The target is a PadR family transcriptional regulator from a Gemmatimonadota bacterium.

Target sequence: MGKYLLGEFEHLVLLTIIRLGDSAYGVSITNDLTAQTGKEVAQAATYLTLRRLEEKGWITGSAGEATAKRGGRVKRYYRITHAGLARVKESRDTLLSMWSGIGEQLS

Starting nanobody binder, numbered sequentially along the chain: QVQLQESGGGLVQAGGSLRLSCKASGIDLSLYNVTWYRQAPGKERELVALITDENSAATVDSVKGRFTISRDNVQNTVYLEMNNLKPEDTAVYYCNADQEGVDPDYWGQGTQVTVSS

The predicted pose of the binder on its target:
Amino acid sequence: MGKYLLGEFEHLVLLTIIRLGDSAYGVSITNDLTAQTGKEVAQAATYLTLRRLEEKGWITGSAGEATAKRGGRVKRYYRITHAGLARVKESRDTLLSMWSGIGEQLS
Amino acid sequence: QVQLQESGGGLVQAGGSLRLSCKASGIDLSLYNVTWYRQAPGKERELVALITDENSAATVDSVKGRFTISRDNVQNTVYLEMNNLKPEDTAVYYCNADQEGVDPDYWGQGTQVTVSS
Repeated sequence: MGKYLLGEFEHLVLLTIIRLGDSAYGVSITNDLTAQTGKEVAQAATYLTLRRLEEKGWITGSAGEATAKRGGRVKRYYRITHAGLARVKESRDTLLSMWSGIGEQLS
Repeated sequence: QVQLQESGGGLVQAGGSLRLSCKASGIDLSLYNVTWYRQAPGKERELVALITDENSAATVDSVKGRFTISRDNVQNTVYLEMNNLKPEDTAVYYCNADQEGVDPDYWGQGTQVTVSS
């Protein structure tokens, strides 16, 4: 049962993880959010949201291998789960339904 | 050998303030993201606030404007300053230290915060 909608920022983070594919980790997610929205995004807000999404089972994280090019840091990479994808689609469909028929009022 | 020790909890009246501390030994907290969680009786543990190793900080909406997370790398300690406390803030508060992609993360044993009306 989808008892509540995704929060706006949760929705954006999930979309960003989908967009970034194999390259989704905390810093890259934050940078893409900033680029796509044009708004400053605190890295801590991204990490807090990633933790909540992982706890809900909507994303999964795994350690990536360190690379020598950037100091050899290990990163936690995120992928959306089947449950997370279903949740994004449900939220999208609800918003699209609510947008139905109000476009002229916004003109 | 690694220990996180929360302190600073206690009984306080609604509207009051407390400052929780998460002091580490066996690790250098400046290299960790630190997260405060809380768990009320009969409820799931929930996120409260996070500070990154680069001092970016955020709180959940329910405590926004009332709680502040900060760190003191000299004391190897992270703080949660809690103002305008409400009965719904009553919980055991835990700190967690995590390096993204590096296992294991570490947990403290918790400190009780009780807010009376």

Every structure here, and every gain, loss or lack of change in binding, is computed rather than measured.

## Step 1: T52I and S56V

In the binder's CDR2 loop, Thr52 packs against target Ala44 and Tyr47, while Ser56 nestles against target Gln43 and Ala44 and hydrogen-bonds to their backbone. Would T52I with S56V likely compromise the binder's hold?

Yes, the predicted hold is far weaker, and no reliable pose emerges. Both changes remove a hydroxyl, and either could be responsible. The starting design remains the baseline.

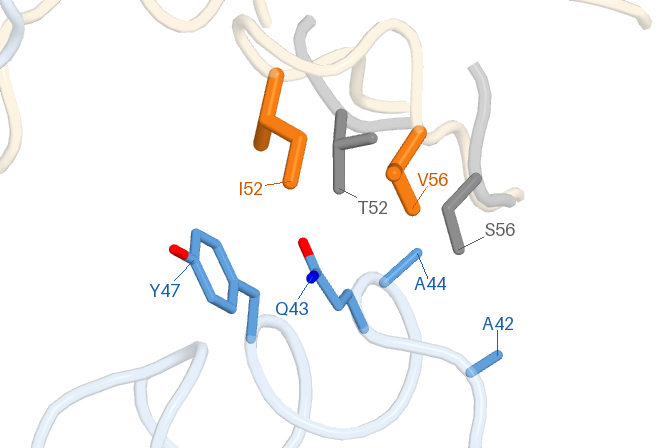
T52I and S56V near target Gln43, Ala44 and Tyr47, with old side chains gray, new ones orange and target residues blue. Only one of the repeated predictions is pictured each time, with dashes for its possible hydrogen bonds; a bond that most other predictions lack is treated as absent in the text.

## Step 2: S56W

What does S56W alone do to binding, given Ser56's hydrogen bonding to the backbone of target Gln43 and Ala44?

It sharply weakens predicted binding, leaving the binder's placement uncertain. Tryptophan is probably too large for a spot so close to the target's backbone. The change is dropped.

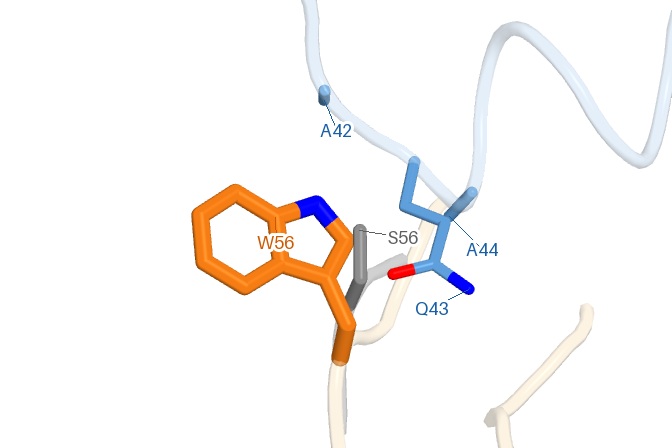
S56W beside target Ala42, Gln43 and Ala44.

## Step 3: A57L

The neighbouring binder residue, Ala57, only grazes target Ala44. Does A57L favour binding or disfavour it?

The prediction strongly disfavours it, and no dependable pose is found. Alanine's slight contact does not explain so large a loss. The baseline stands.

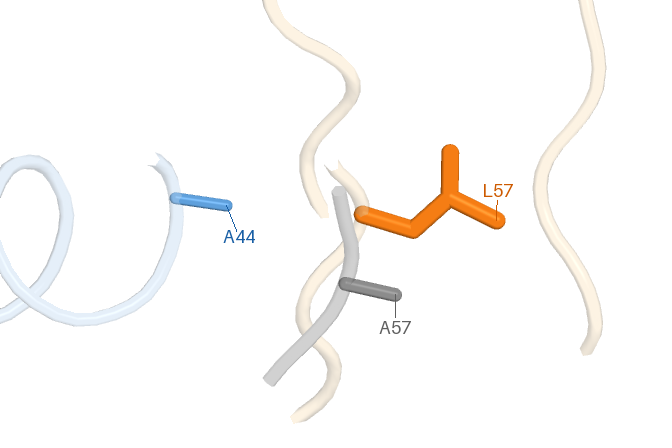
A57L near target Ala44.

## Step 4: N33F and E54G

Binder Asn33, in CDR1, rests on target Tyr47, and Glu54, in CDR2, brushes target Gln43. Would N33F with E54G likely compromise the hold?

Unlikely; the hold would probably tighten. Phe33 keeps the Tyr47 contact, Gly54 makes no lasting contact, and binder Glu100 now also packs on Tyr47. An aromatic ring plausibly suits the tyrosine, though the two changes share the credit. Both enter the baseline.

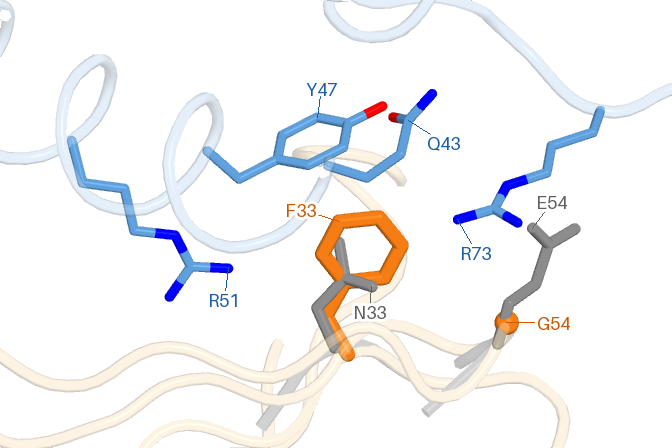
N33F and E54G with target Gln43, Tyr47, Arg51 and Arg73.

## Step 5: A58I

Binder Ala58, in CDR2, lies against target Ala44 and Ala45. What does A58I do to binding?

Predicted binding falls steeply. Ile58 adds a contact with target Leu48, and binder Tyr37 and Asp98 gain hydrogen bonds to target Arg51 and Tyr47, respectively. However, binder Leu50 loses Leu48 and Arg51, and Thr52 loses Tyr47. The extra bulk seems to lever CDR2 away from the helix, and alanine stays.

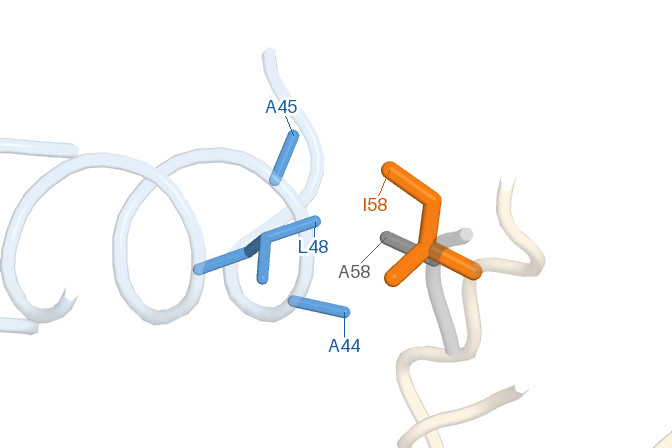
A58I against target Ala44, Ala45 and Leu48.

## Step 6: S56L

Binder Ser56 both packs and hydrogen-bonds at target Gln43 and Ala44. Does S56L favour binding or disfavour it?

It is heavily disfavoured in the modelling, which finds no convincing pose. Leucine is bulkier and has no side-chain group to hydrogen-bond with the backbone, which may explain the loss. Serine stays.

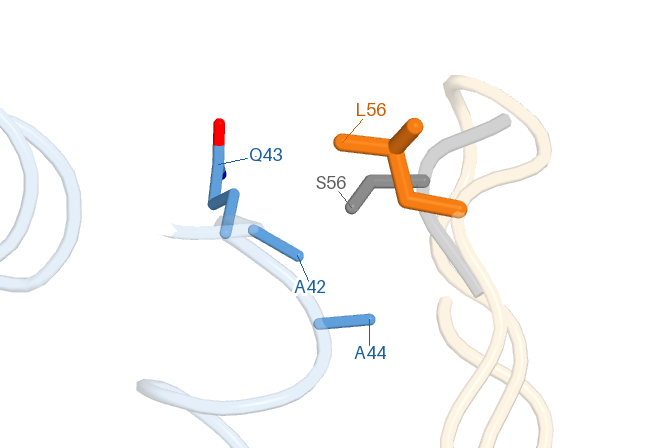
S56L beside target Ala42, Gln43 and Ala44.

## Step 7: S56T

Would S56T, which keeps a hydroxyl where binder Ser56 meets target Gln43 and Ala44, likely compromise the hold?

Yes, likely by a wide margin, again with no trustworthy pose. A hydroxyl alone appears insufficient, as threonine's extra methyl may crowd the site or turn the hydroxyl away. The baseline is unchanged.

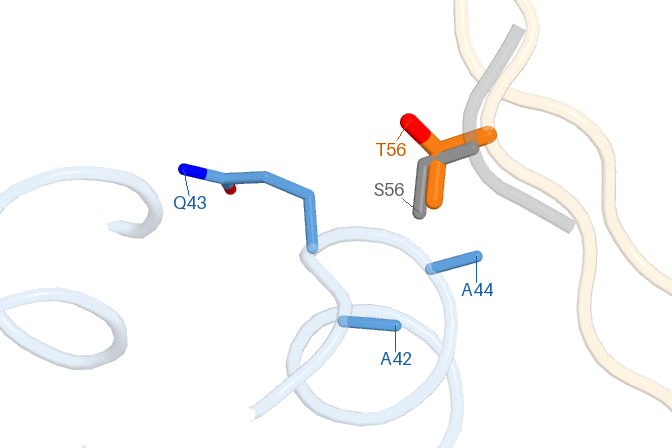
S56T beside target Ala42, Gln43 and Ala44.

## Step 8: A57W

Binder Ala57 has just a glancing contact with target Ala44. What does A57W do to binding?

Nothing notable; predicted binding holds steady, and the change is not kept. Trp57 also only skims Ala44. Size alone therefore cannot account for the leucine result, and the contacts leave the difference unexplained.

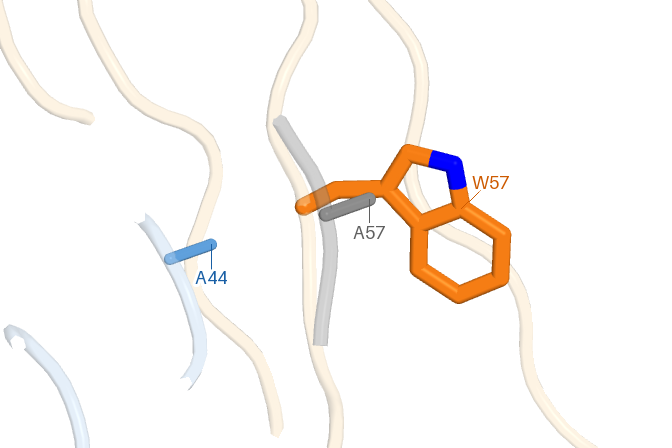
A57W near target Ala44.

## Step 9: N96W and V102Y

In the binder's CDR3, Asn96 hardly reaches target Arg51, and Val102 leans on target Val74. Does N96W with V102Y favour binding or disfavour it?

Neither, the prediction suggests. Trp96 now packs against Arg51, and Tyr102 keeps the Val74 contact. There seems to be room for both rings but no net benefit, so neither is carried forward.

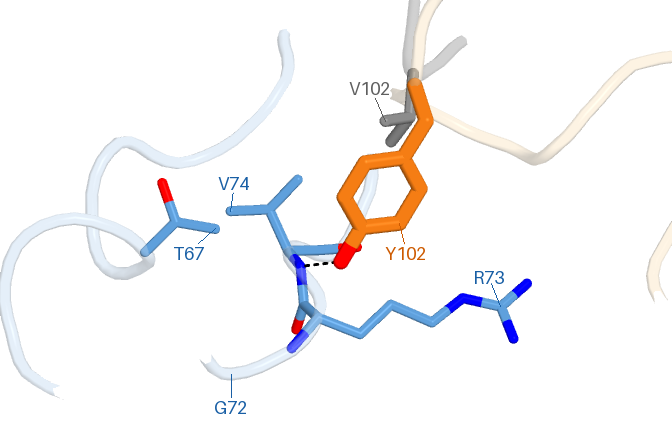
V102Y near target Thr67, Gly72, Arg73 and Val74.

## Step 10: S56M

Would S56M, placing a flexible side chain where binder Ser56 hydrogen-bonds to target Gln43 and Ala44, likely compromise the hold?

Yes, the expected loss is large, and the pose is unresolved. Flexibility apparently cannot make up for greater length and a missing hydroxyl. The change is discarded.

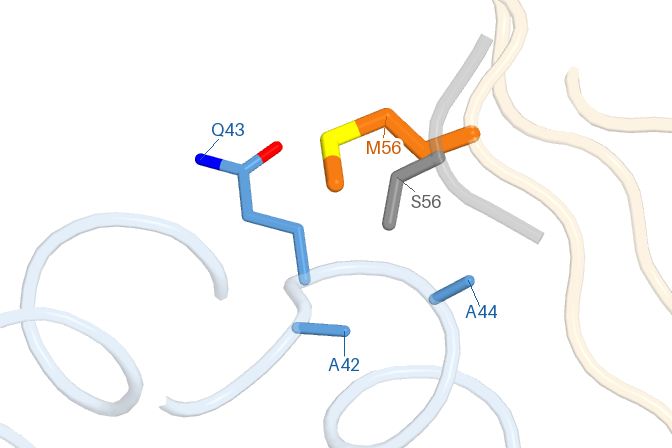
S56M beside target Ala42, Gln43 and Ala44.

## Step 11: D53E

Binder Asp53, in CDR2, forms a salt bridge with target Arg73. What does D53E do to binding?

Very little, according to the prediction. Glu53 keeps the salt bridge, probably because the long arginine on its loop can adjust to the extra methylene. The baseline retains aspartate.

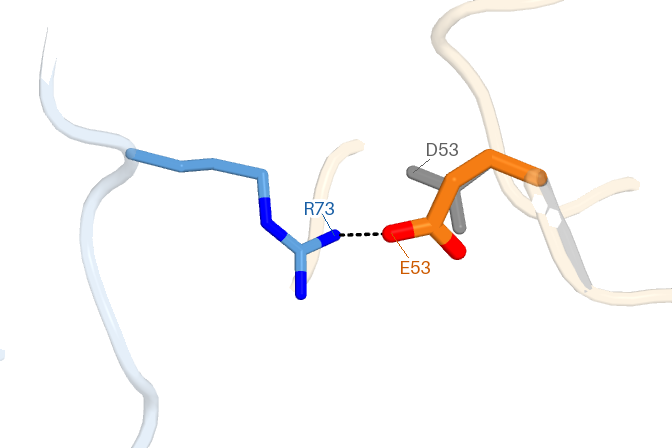
D53E with target Arg73.

## Step 12: S56N and T59Y

Binder Ser56 hydrogen-bonds to target Gln43 and Ala44, while Thr59, further along CDR2, grazes target Leu48. Does S56N with T59Y favour binding or disfavour it?

The pair is strongly disfavoured in the prediction and is dropped. Asn56 loses the hydrogen bonding and only brushes Ala44, while Tyr59 still grazes Leu48. Binder Thr52 also loses target Tyr47, and Ala58 loses target Ala45. Earlier steps make Asn56 the suspect, though it is not tested alone.

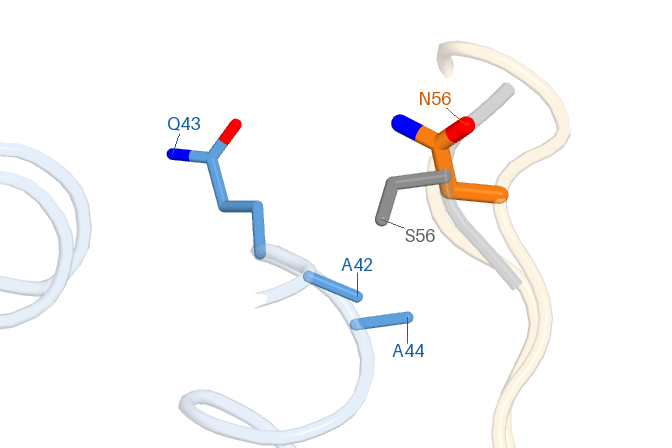
S56N beside target Ala42, Gln43 and Ala44.

## Step 13: F33V

Binder Phe33 packs against target Tyr47. Would F33V likely compromise the hold?

Yes, likely compromising it, though less drastically than the changes at position 56. Val33 still touches Tyr47, but binder Glu100 stops packing on it. This suggests that the broad ring helps organise contacts around the tyrosine. Phe33 stays.

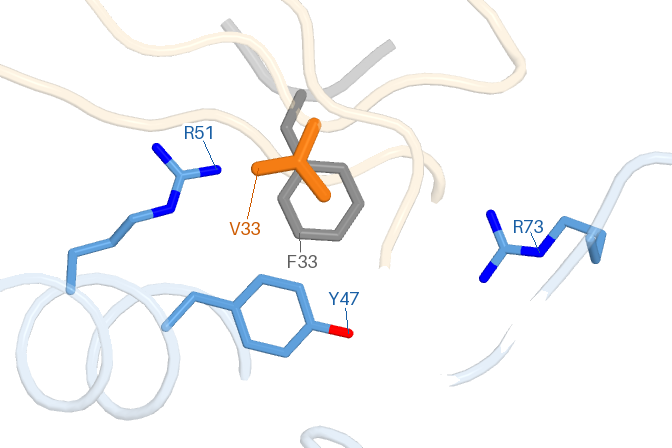
F33V with target Tyr47, Arg51 and Arg73.

## Step 14: T52H and D98S

Binder Thr52 now touches target Gln43, Ala44 and Tyr47, and Asp98, in CDR3, forms a salt bridge with target Arg51. What does T52H with D98S do to binding?

It greatly weakens predicted binding. His52 keeps only Tyr47, and Ser98 offers Arg51 a hydrogen bond without a charge. New contacts from binder Tyr37, Asn96 and Glu100 to target Glu55, Arg51 and Lys75, respectively, do not compensate. Lost packing, lost charge or both may be to blame, and neither change is kept.

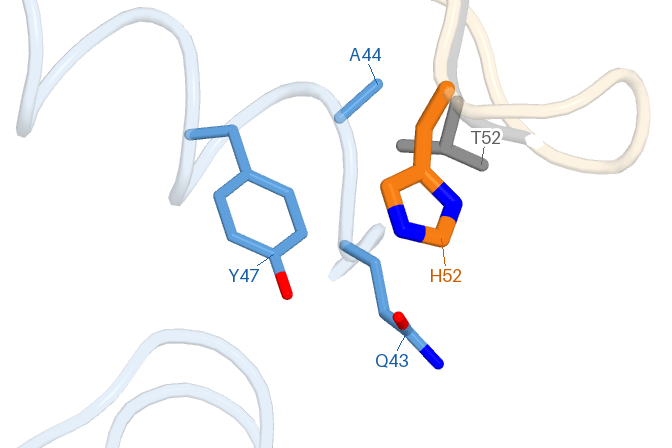
T52H near target Gln43, Ala44 and Tyr47.

## Step 15: L50Y

Binder Leu50, in CDR2, sits among target Ala44, Tyr47, Leu48 and Arg51. Does L50Y favour binding or disfavour it?

The modelling disfavours it severely and yields no credible pose. A long, rigid ring with a polar tip probably cannot fit this enclosed spot on the helix. Leucine remains.

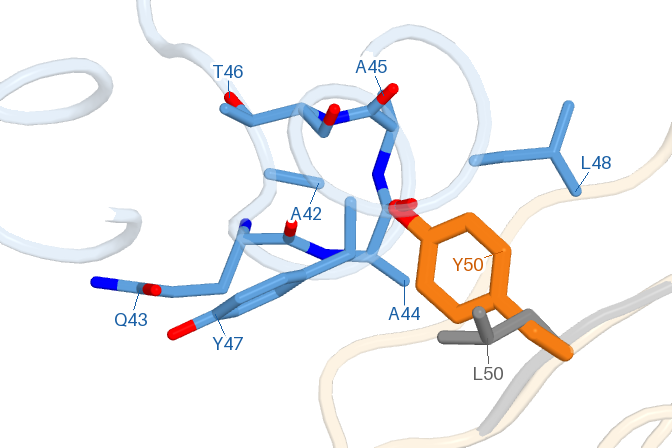
L50Y laid onto the baseline's pose, near target Ala44, Tyr47 and Leu48.

## Step 16: S56M and A57F

Binder Ser56 hydrogen-bonds to target Gln43 and Ala44, and Ala57 skims Ala44. Would S56M with A57F likely compromise the hold?

Yes, the predicted hold is much poorer, with no settled pose. S56M does this by itself, so the step shows only that phenylalanine does not rescue it. Both are dropped.

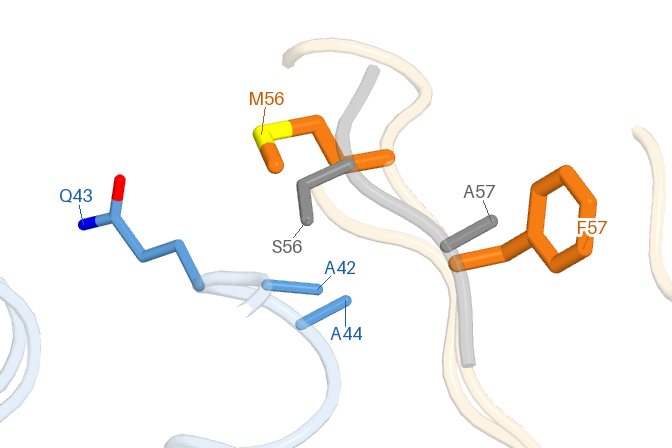
S56M and A57F beside target Ala42, Gln43 and Ala44.

## Step 17: L50I

Binder Leu50 contacts target Ala44, Tyr47, Leu48 and Arg51. What does L50I do to binding?

Predicted binding stays about level. Ile50 keeps Ala44 and Leu48 but loses the other two. An aliphatic side chain of the same size seems to fill the space adequately, and the baseline keeps leucine.

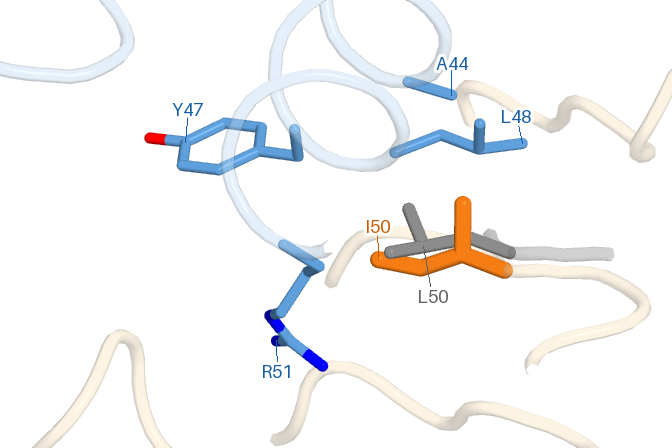
L50I among target Ala44, Tyr47, Leu48 and Arg51.

## Step 18: D53S

Binder Asp53 pairs its charge with target Arg73. Does D53S favour binding or disfavour it?

Neither, it seems from the prediction, although Ser53 makes no lasting target contact. The salt bridge may contribute little, as is common for pairs exposed to water. The change is not adopted.

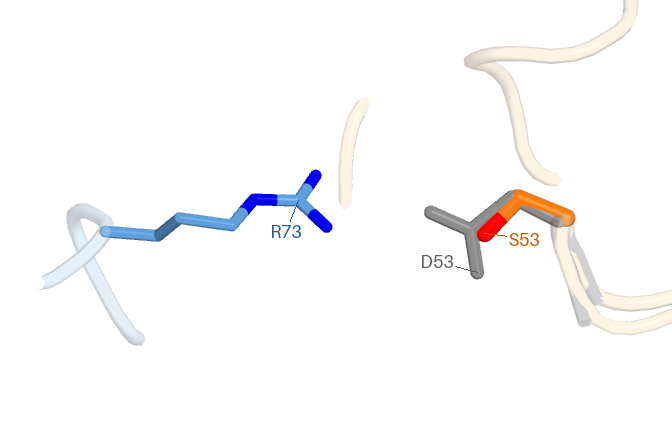
D53S near target Arg73.

## Step 19: P104E

Binder Pro104, in CDR3, has no consistent contact with the target. Would P104E likely compromise the hold?

Unlikely; the predicted hold tightens, and the change joins the baseline. Glu104 makes no stable contact either, but binder Glu100 now packs on target Lys75 and hydrogen-bonds to the backbone of target Arg76. Removing proline may let the loop settle closer, or the added negative charge may suit this basic patch.

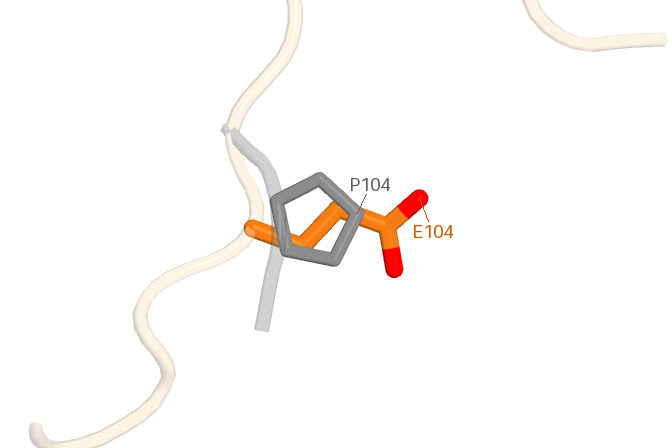
P104E, with no target residue close enough to be drawn.

## What the target wants

The best design carries N33F, E54G and P104E. It is predicted to bind far better than the start, through a confidently modelled interface.

Final sequence: QVQLQESGGGLVQAGGSLRLSCKASGIDLSLYFVTWYRQAPGKERELVALITDGNSAATVDSVKGRFTISRDNVQNTVYLEMNNLKPEDTAVYYCNADQEGVDEDYWGQGTQVTVSS

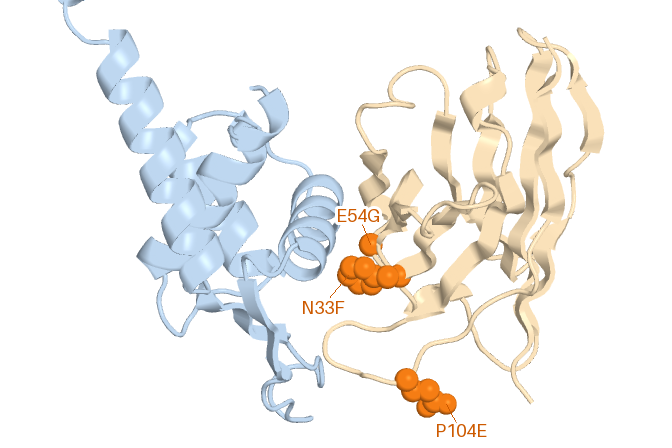
The final complex, with the target pale blue, the binder pale orange and side chains that differ from the start as orange spheres.

The predictions favour a close CDR2 fit against the target helix running from Gln43 to Arg51. The binder's clearest need is Ser56, whose small size and hydroxyl seem matched to the backbone of Gln43 and Ala44. Around it, they favour a small Ala58 and leucine or isoleucine at position 50. Thr52 is prudent to keep, though it is never changed alone.

Target Tyr47 appears to prefer an aromatic partner at binder position 33. Target Arg51 is met by a hydrogen bond from binder Thr35 and a salt bridge from Asp98, while framework Leu47 and Val60 pack on target Arg51 and Leu48, respectively. Binder Glu100 spans target Tyr47, Lys75 and Arg76, apparently helped indirectly by glutamate at position 104.

Binder position 53 tolerates losing its charge, and rings at 96 and 102 together bring no predicted gain. The changes to avoid, on these predictions, are replacing Ser56, enlarging Ala58, shrinking Phe33 to valine, and placing tyrosine at 50 or leucine at 57.